# Antibody Fv changes against a DUF177 domain-containing protein

Target, a DUF177 domain-containing protein from Actinomycetota (possibly a single domain of it): MRTPERNHGLRIVVSDLLRRPGSQRDEERQAFFDDVAITGSAVGPGDPVRLALHLESVNDGIILTGQATATWTGECRRCLRPVTGILSADLLEVFEPHPAEGETQLLEGAHIDVEPVAREAALLGLPLAPLCRADCPGLCPTCGVDLSDGTCSCAPEVVDHRWAALDELR

Starting Fv (H: marks the heavy chain and L: the light, each numbered sequentially): VH: QVQLVQSGAEVKKPGSSVKVSCKASGYNLDDFVANWVRQAPGQGLEWIGQIDLEDGETNYNAKFQGRVTITVDKSTTTAYMELSSLRSEDTAVYFCAGADNEDDPLKLEYWGQGTTVTVSS VL: DIQMTQSPSSLSASVGDRVTITCKASQDIDNDLAWYQQKPGKAPKFLIYYAHFPHWGVPDRFSGSGSGTDFTLTISSLQPEDFATYFCQQLKSPPVTFGQGTKLEIK

All structures and binding outcomes here were computed, and none was measured by experiment.

Mutant 1. L:Asn31Ser shortened a polar side chain in CDR-L1. The starting design had no reliable pose, so Asn31 had no assignable partners. The predicted effect on binding was neutral. The mutant could not be placed with confidence either, and the change was dropped.

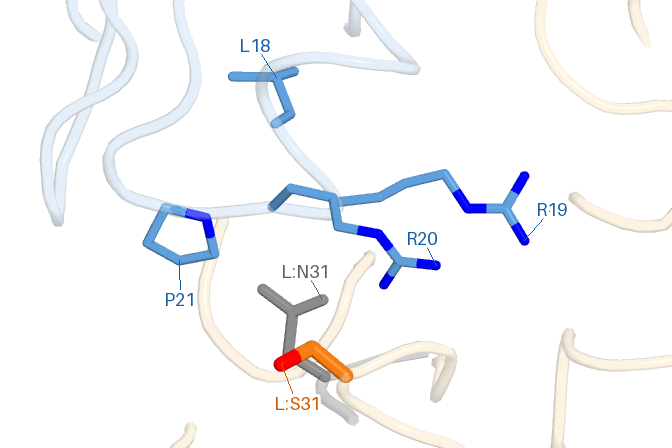
L:Asn31Ser near target Leu18, Arg19, Arg20 and Pro21, with the old side chain in gray, the new one in orange and target residues in blue. Each close-up shows one of several predicted models, with close polar atoms joined by dashes; a bond that most other predictions lack is treated as absent in the text.

Mutant 2. H:Asp104Glu lengthened an acidic CDR-H3 residue whose contacts were also unknown. Binding-wise, the variant was predicted to be about unchanged. Keeping the charge and adding one methylene left the pose unresolved, and Asp104 stayed.

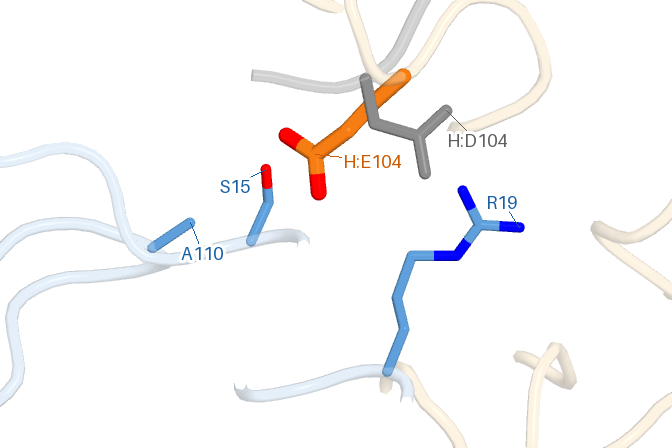
H:Asp104Glu with target Ser15, Arg19 and Ala110.

Mutant 3. L:His52Val+L:Phe53Tyr replaced an imidazole with a small hydrophobic group and added a hydroxyl to the next ring in CDR-L2. Neither original residue had established contacts. Taken together, the changes were predicted to bind the target less tightly than the starting design. No trustworthy pose emerged, and the loss could not be assigned to either one.

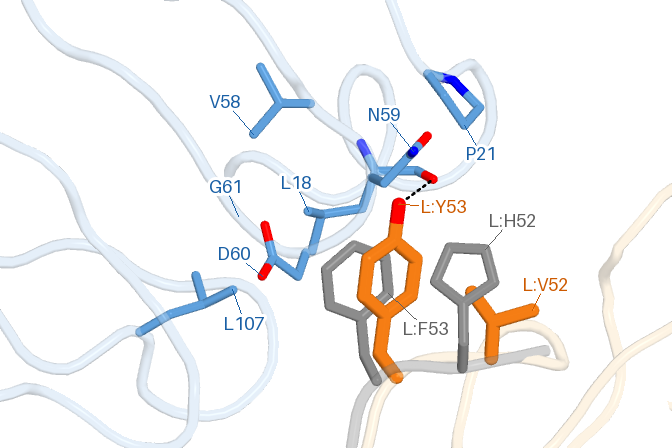
L:His52Val+L:Phe53Tyr with target Leu18, Pro21, Val58 to Gly61 and Leu107.

Mutant 4. H:Lys107Arg exchanged one basic residue for another in CDR-H3, again at a position with no known partners. The variant showed essentially unchanged predicted binding. Its placement remained uncertain, giving no sign that a guanidinium offered more than an amine, and Lys107 was retained.

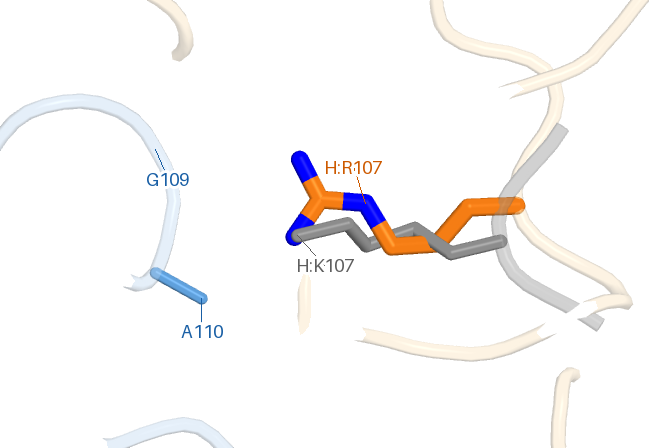
H:Lys107Arg with target Gly109 and Ala110.

Mutant 5. H:Lys107Arg+L:Tyr50Gln combined that swap with the replacement of a CDR-L2 ring by a flexible amide. Both old residues lacked defined contacts. Changed this way, the binder was predicted to bind less strongly. Since H:Lys107Arg alone had been neutral, losing L:Tyr50 was the likelier cause, although there was no dependable pose to show why.

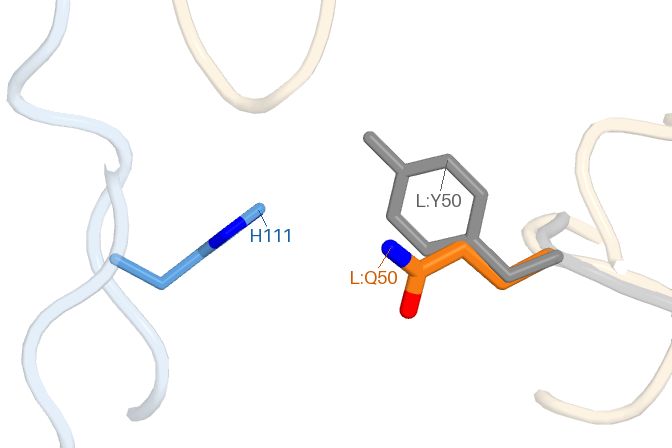
L:Tyr50Gln with target His111, the old binder laid onto the new pose.

Mutant 6. L:Pro94Leu put a more flexible hydrophobic residue in place of a CDR-L3 proline with no identified partners. It was expected to leave affinity about intact. The pose was still unsettled, so the starting sequence remained the best design so far.

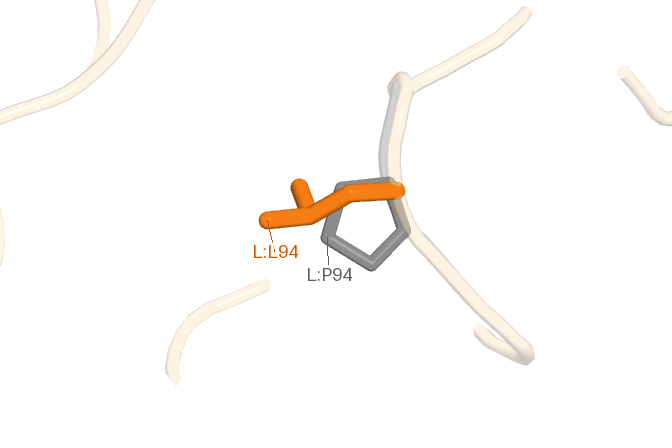
L:Pro94Leu, with no target residue close enough to be drawn.

Mutant 7. L:Asp32Tyr replaced a CDR-L1 carboxylate, whose contacts could not be assigned, with a bulky neutral ring. The predicted effect on binding was detrimental. Without a credible pose, lost charge and added bulk could not be told apart as causes, and Asp32 stayed.

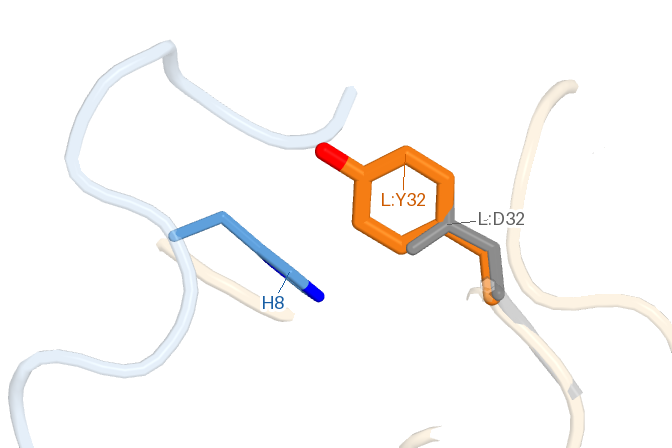
L:Asp32Tyr with target His8, the old binder laid onto the new pose.

Mutant 8. L:Phe53Trp+L:Trp56Pro enlarged one CDR-L2 aromatic and replaced another with proline. Neither had defined partners beforehand. Predicted binding improved, and the pair was carried forward. The complex now had a confident pose. L:Trp53 packed against target Leu18, Asp60, Gly61, Pro97 and Leu107 and hydrogen-bonded to the Leu18 backbone, while L:Pro56 lay against target Glu108 and Gly109. An indole offers a broad face and an NH donor that phenylalanine lacks, and a compact proline may have suited the neighboring target loop. Neither change was tested alone, so the gain belonged to the pair.

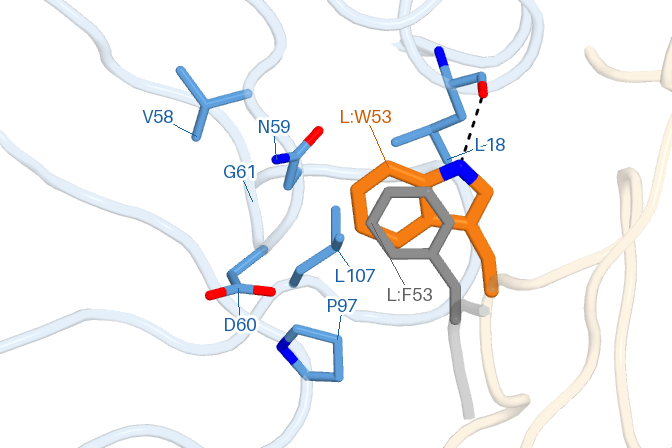
L:Phe53Trp with target Leu18, Val58 to Gly61, Pro97 and Leu107.

Mutant 9. H:Asp103Met changed a CDR-H3 residue that touched target Val13 and hydrogen-bonded to target Ser15. The variant was predicted to bind about as tightly as the best design so far and was not kept. Methionine maintained the Val13 contact but lost the hydrogen bond, while H:Asp104 formed one to Ser15. The neighbor may have compensated, and the longer side chain found no additional partner.

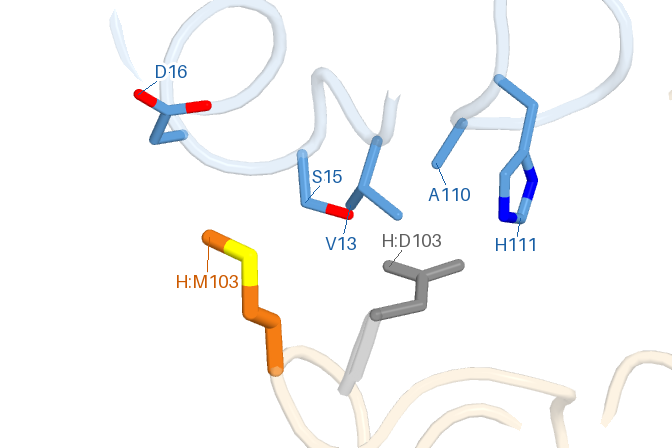
H:Asp103Met with target Val13, Ser15, Asp16, Ala110 and His111.

Mutant 10. L:His52Arg changed a CDR-L2 histidine that only grazed target Pro21 and Asn59. The variant showed improved predicted binding and became the best design so far. Arginine packed against Asn59 and hydrogen-bonded to its backbone, probably helped by its longer reach and its donor groups. Nearby, L:Tyr49 gained contact with target Ser15 and Ala110 but lost contact with Leu18 and Gly109, including a hydrogen bond to the Gly109 backbone, so the effect may not have been purely local.

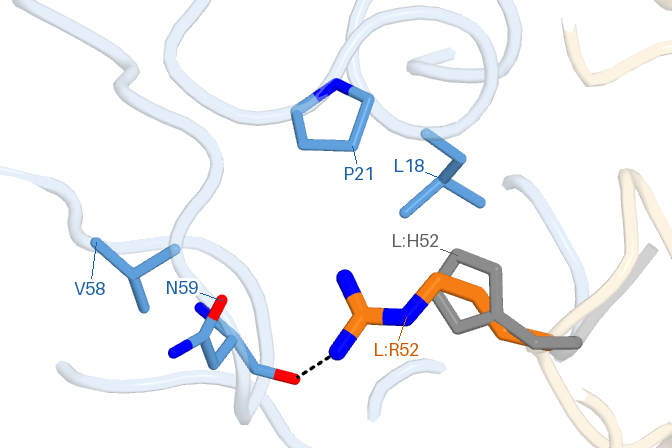
L:His52Arg with target Leu18, Pro21, Val58 and Asn59.

Mutant 11. H:Asp103Val returned to the aspartate that touched target Val13 and made both side-chain and backbone hydrogen bonds to target Ser15. With this change, the binder was predicted to bind more strongly, and it was adopted. Valine kept the Val13 contact and the backbone hydrogen bond and added packing against target Ala110. Because methionine had brought no gain, hydrophobicity alone seemed insufficient. A short, branched side chain probably fitted better between these two nonpolar residues.

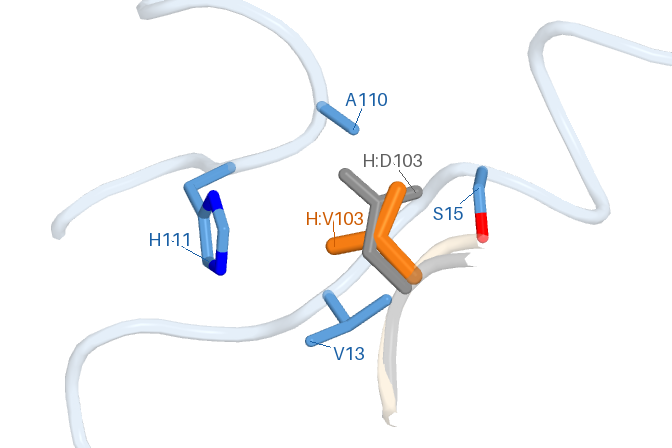
H:Asp103Val with target Val13, Ser15, Ala110 and His111.

Mutant 12. L:Pro54Val opened the ring of a CDR-L2 proline that rested on target Pro97. The change was expected to lower affinity and was discarded. Valine made only glancing contact with target Pro97 and His98. Elsewhere, H:Asp104 gained a salt bridge to target Arg19, and L:Asp32 stopped packing against that arginine. The proline probably supplied both a snug fit and a restrained backbone next to L:Trp53, which the new salt bridge did not make up for.

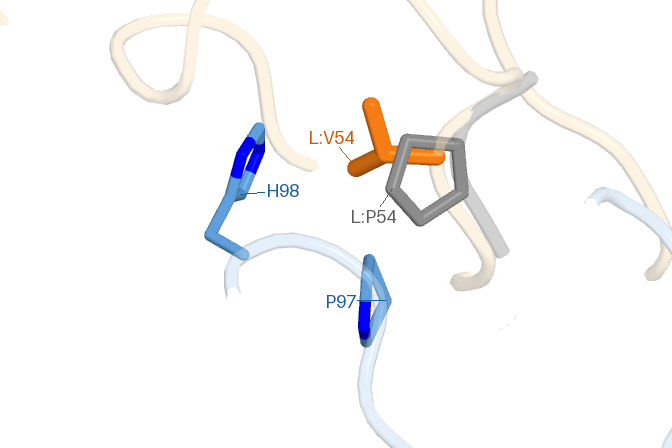
L:Pro54Val with target Pro97 and His98.

Mutant 13. L:Tyr49Phe removed the hydroxyl from a framework residue just before CDR-L2. In this comparison's model, the tyrosine packed against target Leu18, Gly109 and Ala110 and hydrogen-bonded to the backbone of the latter two. The predicted effect on binding was favorable, and the change was kept. Phenylalanine preserved the packing without those hydrogen bonds, while L:Asp32 lost its packing on target Arg19. The contacts did not explain the gain, though the hydroxyl may have cost more to bury than its bonds repaid.

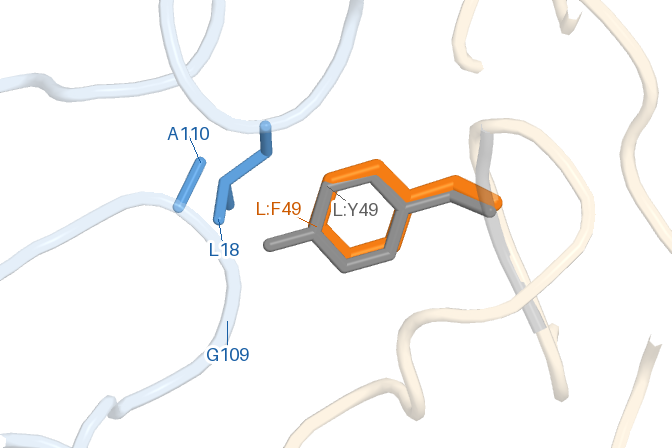
L:Tyr49Phe with target Leu18, Gly109 and Ala110.

Mutant 14. H:Val103Ile added one carbon to the valine that packed on target Val13 and Ala110 and used its backbone to hydrogen-bond to target Ser15. Binding-wise, the variant was predicted to be about unchanged, so valine stayed. Isoleucine retained the Ala110 contact and the hydrogen bond but no longer packed on Val13. The site appeared to accept either β-branched residue, with no reward for extra size.

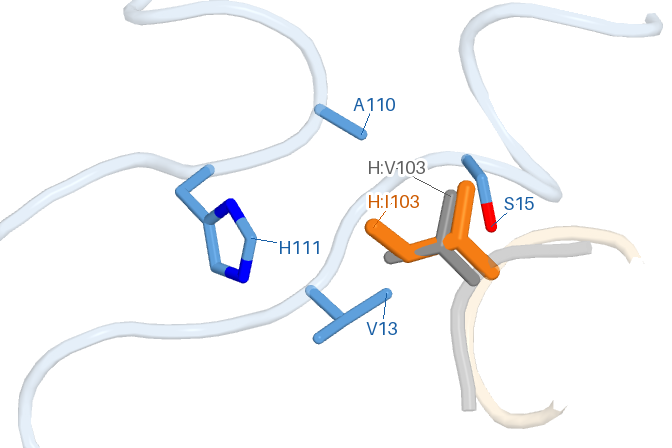
H:Val103Ile with target Val13, Ser15, Ala110 and His111.

Mutant 15. L:Asp32Tyr repeated the change from mutant 7, now in a complex where the aspartate formed a salt bridge with target Arg19. The variant was predicted to bind less tightly than the best design so far and was rejected. Tyrosine packed on Arg19 and hydrogen-bonded to it, while L:Asp30 took up a salt bridge and L:Asn31 a hydrogen bond to the same residue. However, H:Val103 lost its backbone hydrogen bond to target Ser15, and L:Tyr50 lost contact with target Leu18. The ring probably displaced the binder along this helix, at a cost the new Arg19 contacts did not cover.

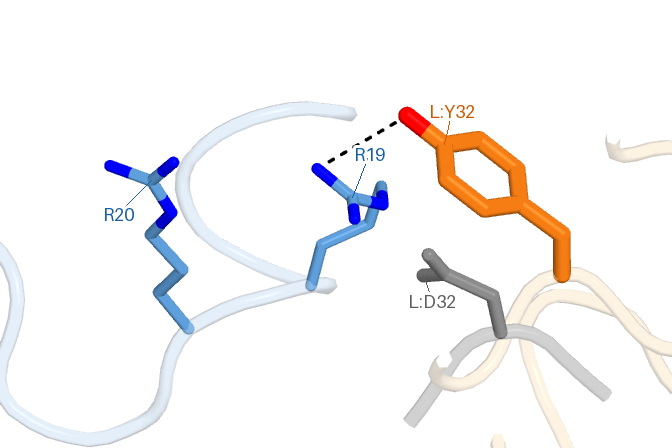
L:Asp32Tyr with target Arg19 and Arg20.

The best design overall was mutant 13, carrying H:Asp103Val+L:Tyr49Phe+L:His52Arg+L:Phe53Trp+L:Trp56Pro. It had a confidently modelled interface and was predicted to bind far better than the starting design.

Final Fv: VH: QVQLVQSGAEVKKPGSSVKVSCKASGYNLDDFVANWVRQAPGQGLEWIGQIDLEDGETNYNAKFQGRVTITVDKSTTTAYMELSSLRSEDTAVYFCAGADNEVDPLKLEYWGQGTTVTVSS VL: DIQMTQSPSSLSASVGDRVTITCKASQDIDNDLAWYQQKPGKAPKFLIFYARWPHPGVPDRFSGSGSGTDFTLTISSLQPEDFATYFCQQLKSPPVTFGQGTKLEIK

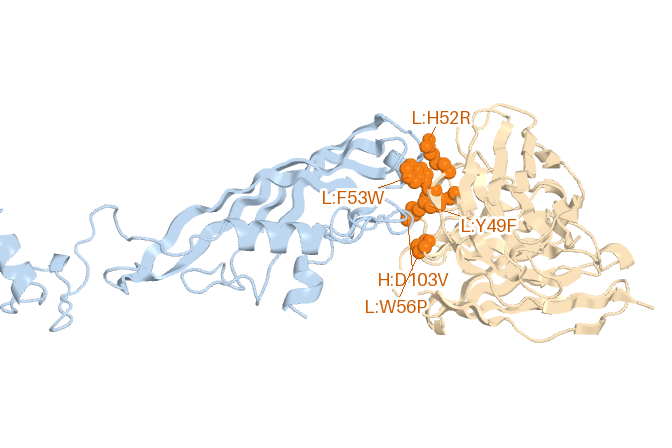
The whole final complex, with the target in pale blue, the binder in pale orange and side chains that differ from the start as orange spheres.

The predictions favored an interface carried mainly by CDR-L2 and its adjoining framework. Target Leu18 was surrounded by the aromatic rings of L:Phe49, L:Tyr50 and L:Trp53, with the tryptophan also bonding to its backbone and reaching the target loops at Asp60, Pro97 and Leu107. A long hydrogen-bond donor, L:Arg52, suited the backbone of target Asn59. Compact prolines at L:54 and L:56 lay against target Pro97 and Glu108 to Gly109, respectively, although L:Pro56 was only tested together with L:Trp53.

Outside that loop, the models favored a small acid at L:32 opposite target Arg19 and a β-branched hydrophobic residue at H:103 beside target Val13 and Ala110, its backbone bonded to Ser15. They argued against tyrosine at L:32, valine at L:54, a hydroxyl on the ring at L:49, the L:His52Val+L:Phe53Tyr pair and, less directly, glutamine at L:50.